# Substitutions in a minibinder against a bacterial cupin

## The starting design

The starting design was a 90-residue minibinder that laid its strands and connecting loops against a bacterial cupin type-2 domain-containing protein. All structures and binding effects described here were predicted by computation, and none was measured.

Target sequence: MQVQRWNQTEVEQMNGSIGRQVLHGSNITVSRLILKKGGVVPVHHHINEQITTVLEGRLMFLMDGKEVLLEAGESLVIPPNVPHRVDVLEDSIALDVFAPVREDWIRGDDAYLRK

Starting binder sequence: MSKVEKLLDLLRKYYDSKEVSEDGFLLEAKAKDSNDRLYIWIFVSEIEGRLKALAFEYNPDEPGGAEVLAEFFISEEEFKEFVKAWKKLQ

Structure prediction before any mutation:
């Protein structure tokens, strides 16, 4: 049994605009992203299906050659292996759920976030 | 080099390019010497209200980040010119 208290969890600063908090279960990774306006999550892909929920702020997803606006209270499904980019329109907090577990992050293969 | 020439020049290193999206304009091409793929996305930026081109390369067998090769605004005329030139290469 594992309790994650997000307000007591260290925020890893990936770069000046992206902070990340992570919880790995056995089959699922949950990530809480703290994102500054003007930040960009560069285009990337992963084997994991992802569901992103915006808790605060506004994010613009670029996926499948189009922009998708995601506002607070809204969620988006990103299928496995689909390239996507995120532009941070306002200071935002997002909750990402991945299945399977982000094994790449466990291995430390996350350099694209640190650019 | 013009923006259209830049996009066409990127395609020279790739083959078997095809439009793969149902919405917007997205080309996918294969690298000649590796498993890399080139994507060229041309779409109307909702933030800017302008047409934008984004070109990037990634390897579908190596999840992670992708390499952005070009990102710039283009005119509708430039977009039409690019599509016309690309179709002649098919």
């Amino acid at each position: 049994m594992q309790v994650q208290r997000w307000n007591q969890t260290e925020v890893e600063q990936m770069n000046g605009s992206i902070g990340r908090q992570v919880l790995h279960g056995s089959n699922i990774t949950v990530s809480r992203l703290i994102l500054k306006k003007g930040g960009v999550v560069p285009v990337h892909h992963h084997i994991n299906e992802q569901i992103t929920t915006v808790l605060e702020g506004r994010l613009m997803f670029l996926m499948d050659g189009k922009e998708v606006l995601l506002e607070a209270g809204e969620s988006l499904v990103i299928p496995p292996n689909v390239p996507h980019r995120v532009d941070v329109l306002e200071d935002s907090i997002a909750l990402d759920v991945f299945a399977p577990v982000r094994e790449d992050w466990i291995r430390g293969d996350d350099a694209y976030l640190r650019k | 080099m013009s923006k259209v020439e830049k996009l066409l020049d990127l395609l020279r290193k790739y083959y078997d390019s095809k439009e793969v999206s149902e919405d917007g304009f997205l080309l996918e091409a294969k690298a000649k010497d590796s498993n890399d793929r080139l994507y060229i996305w041309i779409f109307v930026s909702e933030i800017e209200g302008r047409l934008k081109a984004l070109a990037f390369e990634y390897n579908p067998d190596e999840p992670g980040g992708a390499e952005v090769l070009a990102e710039f605004f283009i005119s509708e005329e430039e977009f039409k010119e690019f599509v016309k030139a690309w179709k002649k290469l098919q």

On one side, binder Trp41 and Phe43 rested on target Leu62 and its neighbours. On the other, binder Phe56 and Tyr58 shared target Pro83, while a binder loop hydrogen-bonded through its backbone to target Val43 and His45. Salt bridges joined binder Asp23 to target Lys66 and binder Glu71 to target Arg85.

Each mutant was built from, and compared with, the best design so far, called the baseline. Residues below belong to the binder unless marked as the target's.

## Leu26Ile and Ala70Glu

Leu26, on the first strand, lay against target Asp64; Ala70, on the fourth, had no stable contact. With these substitutions, the modelled complex seemed more tightly bound, and the mutant became the baseline.

Ile26 reached target Asp64 and Gly65, while Glu70 found no partner. Phe43 gained target Gly65 and Ile47 gained target Met60, although Trp41 left target Pro83. Isoleucine branches at its beta carbon, a shape that suits strands and may have steadied this one.

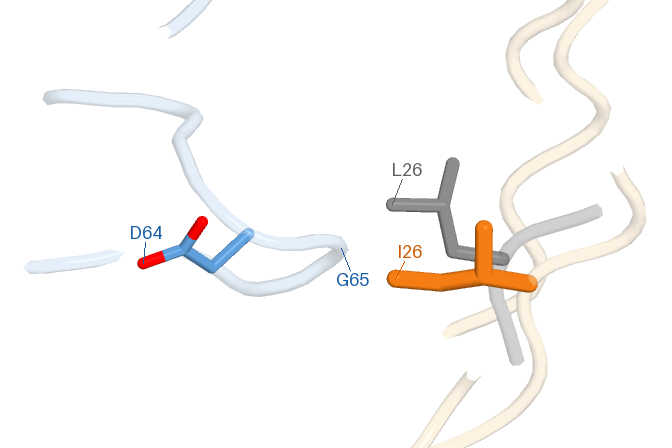
Leu26Ile beside target Asp64 and Gly65, with the old side chain gray, the new one orange and target residues blue. Throughout, dashed lines are the polar contacts of just the one model drawn; the text goes by what most predictions agree on, which may be fewer bonds.

## Phe56Tyr and Gly64Pro

Phe56, on the third strand, touched target Val43 and Pro83; loop residue Gly64 shared a backbone hydrogen bond with target His45. For this mutant, predicted association was strongly disfavored relative to the baseline.

No reliable bound arrangement emerged. Proline restricts the backbone and lacks an amide hydrogen, so it may have disrupted the loop.

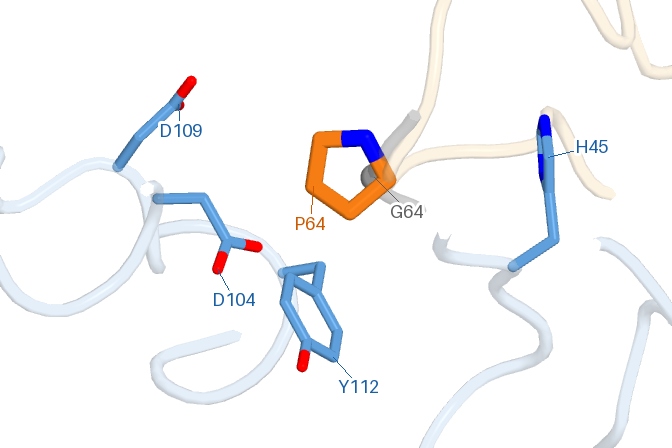
Gly64Pro with target His45, Asp104, Asp109 and Tyr112.

## Lys52Glu and Phe56Met

On the third strand, Lys52 sat near the similarly charged target Arg85, and Phe56 covered target Val43 and Pro83. Think of this pair as a large predicted downgrade to binding.

The binder could not be placed with confidence. Reversing the charge should in principle relieve repulsion, but any benefit was evidently outweighed.

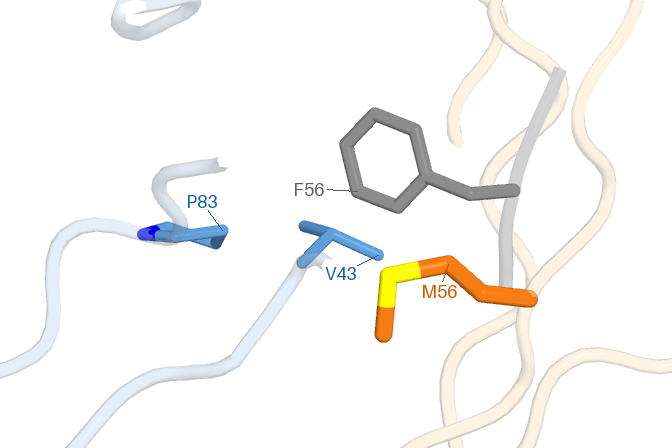
Phe56Met with target Val43 and Pro83.

## Phe56Tyr and Pro63Ser

Phe56 leaned on target Val43 and Pro83, while Pro63 in the loop only grazed target His45 and His46. The substitutions rendered the binder less potent in predicted binding.

Its position was uncertain. An added hydroxyl at a nonpolar patch or a looser loop could have been responsible.

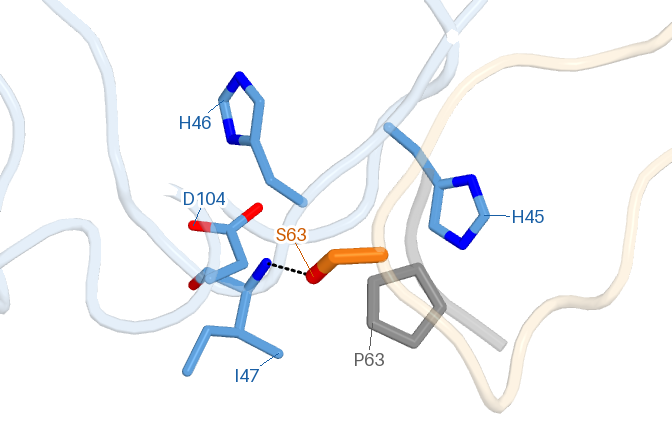
Pro63Ser with target His45, His46, Ile47 and Asp104.

## Ser45His and Glu46Ala

Ser45, ending the second strand, brushed target Glu67. Glu46 lay on target Met60 and hydrogen-bonded through its backbone to target Glu67. I'd call this pair neutral for predicted binding, and it was not kept.

His45 and Ala46 preserved those contacts, though Phe43 lost target Gly65. Backbone bonds need no particular side chain, which may explain why alanine sufficed.

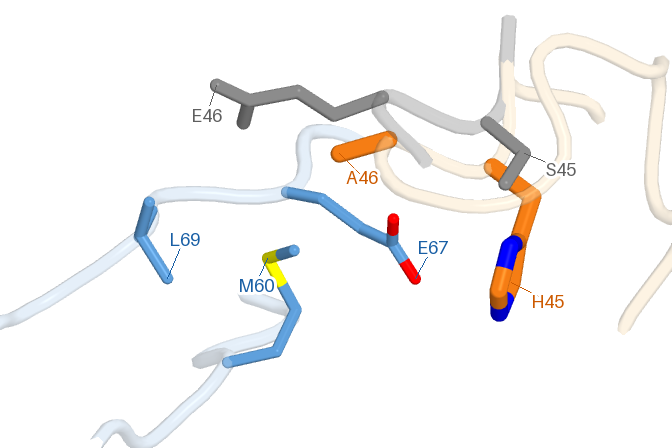
Ser45His and Glu46Ala with target Met60, Glu67 and Leu69.

## Ile26Val and Phe56Leu

Ile26 met target Asp64 and Gly65, and Phe56 met target Val43 and Pro83. With both side chains smaller, the modelled complex seemed about as tightly bound, so the baseline stood.

Val26 only skimmed its partners and Leu56 had no stable contact, but Phe43 gained target Lys66 and Pro63 settled onto target His45. These gains perhaps compensated, and valine retained beta branching.

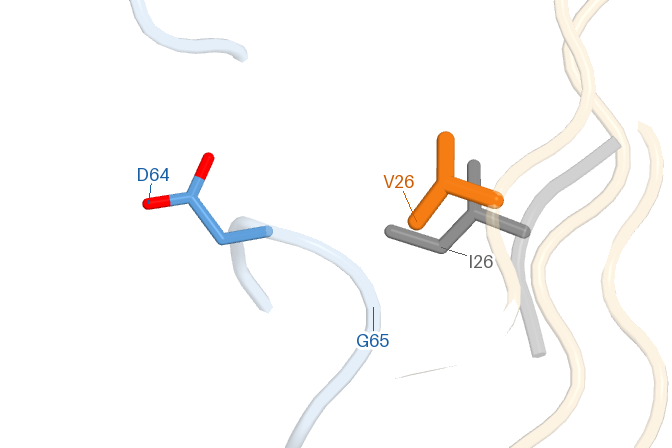
Ile26Val with target Asp64 and Gly65.

## Phe56Trp and Gly65Ile

Phe56 spanned target Val43 and Pro83; loop residue Gly65 lightly touched target Val43, His44 and Tyr112. For the binder carrying these substitutions, computed association was disfavored relative to the baseline.

Trp56 kept only target Val43, and Ile65 made no lasting contact. Either bulky replacement may have fitted poorly.

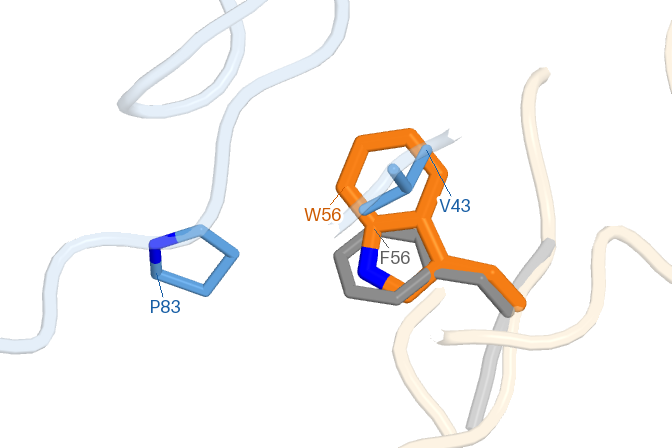
Phe56Trp with target Val43 and Pro83.

## Phe43Ala and Gly64Glu

Phe43, on the second strand, covered target Leu62, Gly65 and Glu67, while Gly64 bonded to the backbone of target His45. This pair amounted to a predicted downgrade to binding.

There was no dependable complex to inspect. Losing the ring's packing surface and losing glycine's flexibility were both plausible costs.

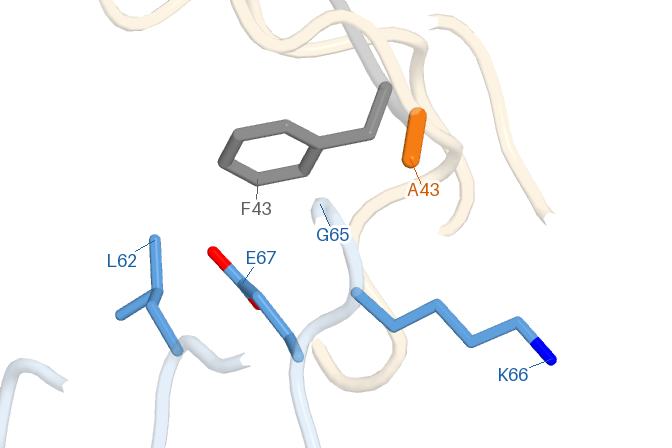
Phe43Ala with target Leu62, Gly65, Lys66 and Glu67.

## Pro63Thr and Ala66Asp

Pro63 grazed target His45 and His46. In the same loop, Ala66 rested on target Val43 and shared a backbone hydrogen bond with it. I'd call this pair a big winner for predicted binding, and it became the baseline.

Thr63 packed against target His46. Asp66 kept alanine's contacts, extended to target His44 and His45, and hydrogen-bonded to the latter. Trp41 also regained target Pro83. A carboxylate can accept a hydrogen bond from histidine, so aspartate probably suited this histidine-rich loop, though neither substitution was tested alone.

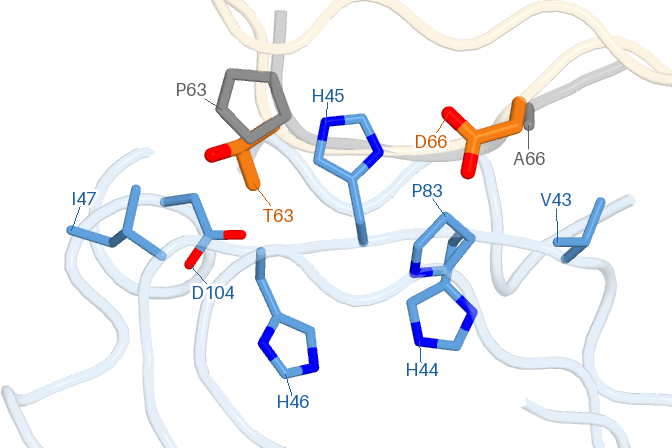
Pro63Thr and Ala66Asp with target Val43, His44, His45 and His46.

## Glu46Asp and Asp66Glu

Glu46 contacted target Met60 and Glu67, and Asp66 lay along target Val43 through His45. With the two acids exchanged, the modelled complex seemed more loosely bound.

Asp46 kept its backbone bond but lost target Met60 and brought its negative charge near target Glu67. Glu66 retained its contacts and added a bond to the backbone of target His45. Repulsion and lost packing at position 46 therefore seemed the likelier cause.

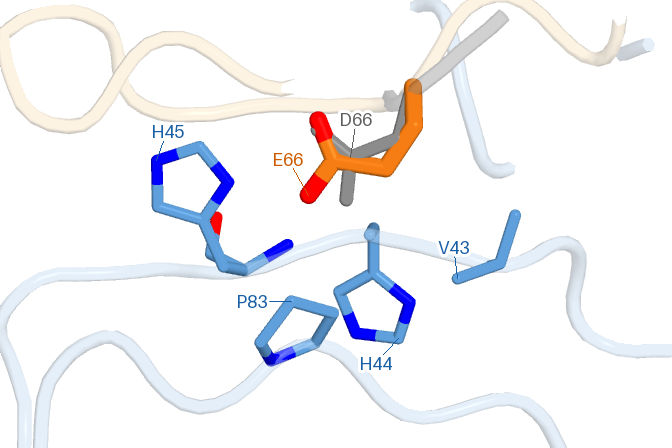
Asp66Glu with target Val43, His44, His45 and Pro83.

## Phe43Trp and Asp66Ala

Phe43 sat on target Leu62 and Glu67; Asp66 engaged target Val43, His44 and His45. For this mutant, predicted association was heavily disfavored relative to the baseline.

Trp43 added a hydrogen bond to target Glu67, but Ala66 reached neither histidine. Glu46 also left target Met60, and Tyr58 lost its bond to target Asn81. This was consistent with Asp66 mattering, although the larger ring may have contributed.

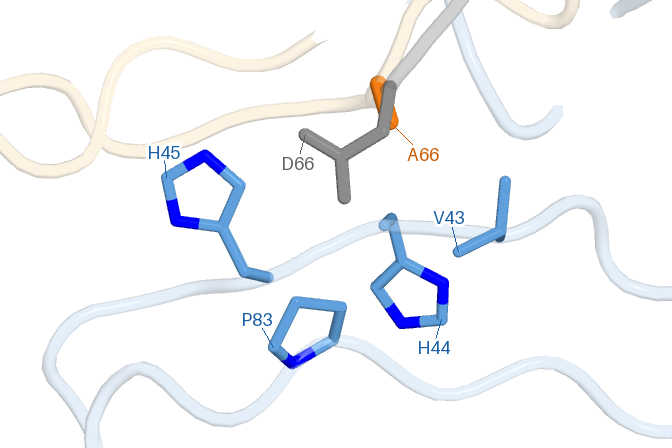
Asp66Ala with target Val43, His44, His45 and Pro83.

## Phe56Ile and Tyr58Phe

Phe56 touched target Val43 and Pro83. Its strand neighbour Tyr58 lay on target His45 and Pro83 and hydrogen-bonded to the backbone of target Asn81. Think of these substitutions as a steep downgrade to computed binding.

Both replacements kept their packing partners, but Phe58 lacked the hydroxyl for that bond. Glu46 and Ile47 also left target Met60, and Ile47 left target Leu89. Together these losses probably outweighed new loop bonds from Thr63 and Asp66.

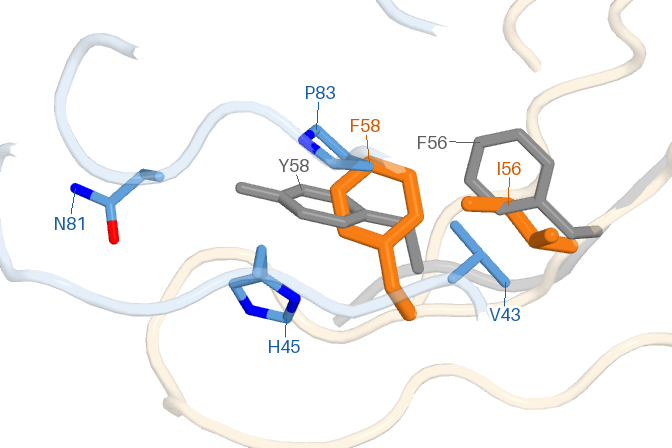
Phe56Ile and Tyr58Phe with target Val43, His45, Asn81 and Pro83.

## Asn59His and Glu62Asn

Loop residues Asn59 and Glu62 both hydrogen-bonded through their backbones to target His45. The substitutions rendered the binder far less potent in predicted binding.

Both bonds survived, and Thr63 and Asp66 gained contacts, while Ile47 lost target Leu89. The contacts did not explain so large a drop.

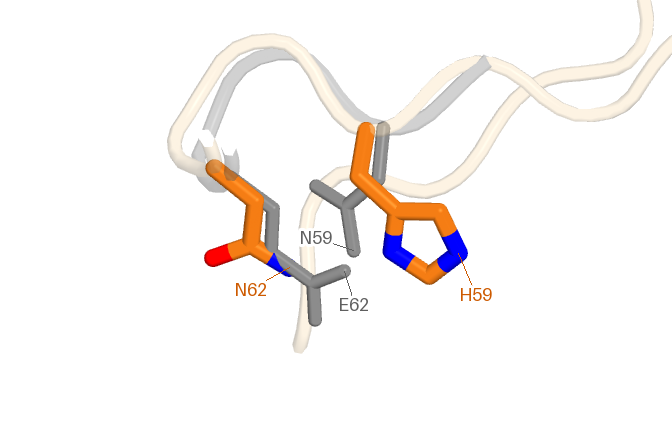
Asn59His and Glu62Asn on the binder.

## Glu46Lys and Phe56Met

Glu46 met target Met60 and Glu67, while Phe56 rested on target Val43 and Pro83. I'd call this pair a heavy loser for predicted binding.

Lys46 engaged target Glu67 more extensively, and Met56 kept both partners. However, Trp41 lost target Pro83 and Tyr58 lost its bond to target Asn81. Disturbance there may have cost more than the opposite charges could repay.

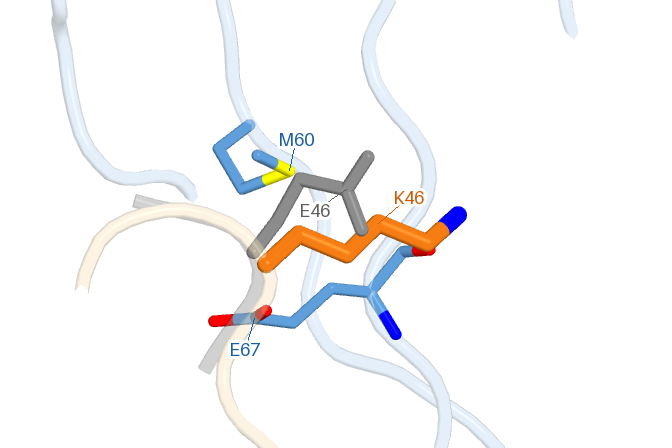
Glu46Lys with target Met60 and Glu67.

## Ile26Leu and Ile42Val

Ile26 lay against target Asp64 and Gly65, and Ile42, on the second strand, just reached the latter. With these substitutions, the modelled complex seemed much more loosely bound.

Leu26 kept both partners, and Val42 had none. Despite gains elsewhere, Trp41 lost target Gly65, Ile47 lost target Met60, and Glu46 lost its bond to target Glu67. The strands may have shifted, again suggesting a role for beta branching at position 26.

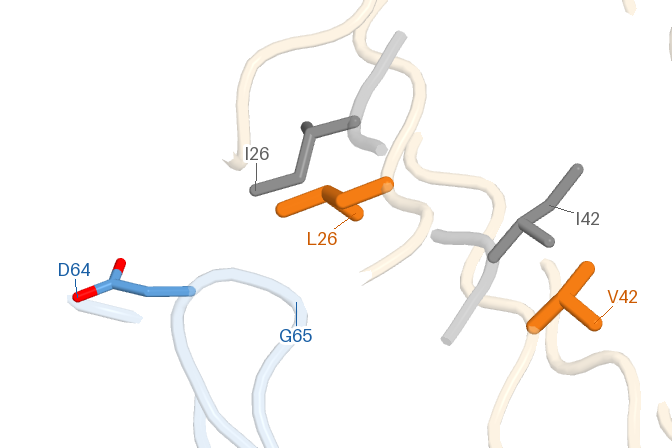
Ile26Leu and Ile42Val with target Asp64 and Gly65.

## Phe56Trp and Asp66Tyr

Phe56 covered target Val43 and Pro83; Asp66 ran alongside target Val43 through His45. For the binder carrying both larger residues, computed association was strongly disfavored relative to the baseline.

Both still packed against those partners, but position 66 lost its backbone bond to target Val43, and Asn59 and Gly64 lost theirs to target His45. The added bulk probably displaced the loop.

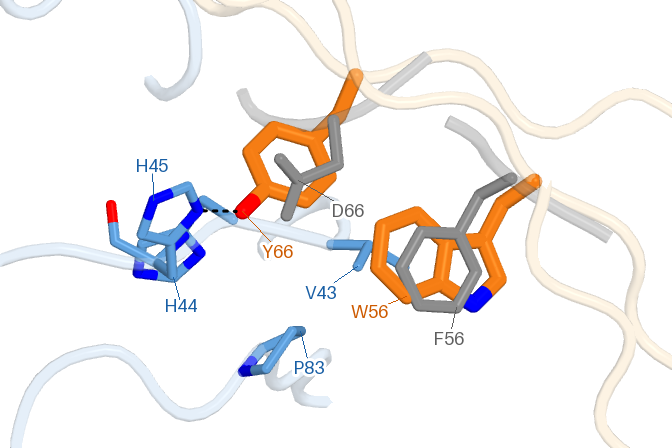
Phe56Trp and Asp66Tyr with target Val43, His44, His45 and Pro83.

## Val44Tyr and Phe56Tyr

Val44, on the second strand, skimmed target Glu67, and Phe56 contacted target Val43 and Pro83. This pair amounted to a major predicted downgrade to binding.

The tyrosines made the same contacts, but Ile26 lost target Asp64, Trp41 lost target Pro83, and Thr63 lost target His46. Alongside gains at Asp23 and Thr63, these scattered losses hinted at an altered fit without revealing its cause.

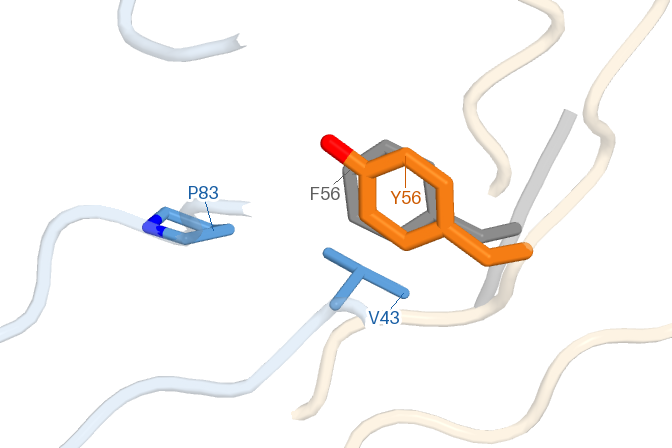
Phe56Tyr with target Val43 and Pro83.

## Ile26Tyr and Phe56Trp

Ile26 touched target Asp64 and Gly65; Phe56 touched target Val43 and Pro83. The substitutions rendered the binder much less potent in modelled binding.

Tyr26 kept its partners, but Trp56 lost target Pro83. Trp41 traded target Met63 and Pro83 for target Lys66, and Glu46 lost its backbone bond. The larger rings may have pushed the sheet out of position.

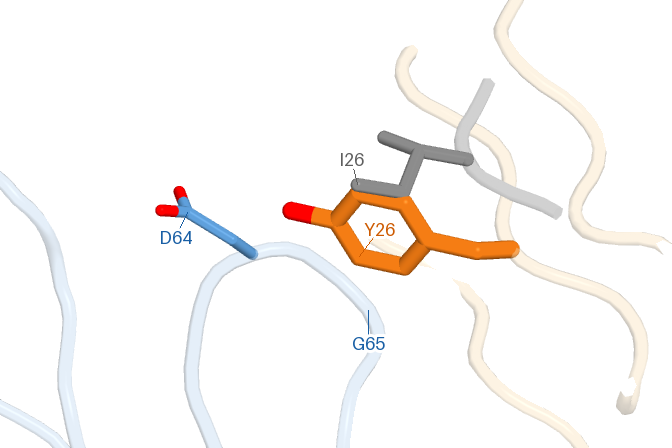
Ile26Tyr with target Asp64 and Gly65.

## The final design

The best design carried Leu26Ile, Pro63Thr, Ala66Asp and Ala70Glu. It was predicted to bind far better than the start, with a confidently modelled interface.

Final binder sequence: MSKVEKLLDLLRKYYDSKEVSEDGFILEAKAKDSNDRLYIWIFVSEIEGRLKALAFEYNPDETGGDEVLEEFFISEEEFKEFVKAWKKLQ

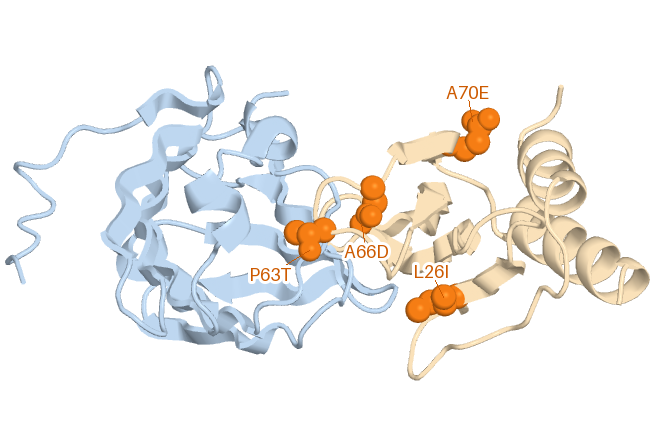
The final complex, with the target pale blue, the binder pale orange and side chains that differ from the start as orange spheres.

## What this target wants from a binder

The predictions favored a binder loop fitted closely to target Val43 through His46, with backbone hydrogen bonds from positions 59, 62, 64 and 66. Small polar Thr63 together with acidic Asp66 suited it best, with glycines retained at 64 and 65.

On the strands, they favored a beta-branched residue at 26, aromatic Trp41 and Phe43 over target Leu62, and Tyr58 with its hydroxyl available to target Asn81. Phenylalanine was the safest choice at 56; only the mutant with leucine there held level. Glu46 and Ile47 covered target Met60, though alanine was tolerated at 46. Acidic Asp23 and Glu71, never varied, supplied salt bridges.

The predictions argued against larger rings at 26, 43 or 56, bulk in the loop at 64 through 66, and aspartate at 46 near target Glu67. Because substitutions always came in pairs, these preferences remain inferences. Several mutants kept their local contacts while losing distant ones, so the favored side chains were those that preserved the fit of the whole interface.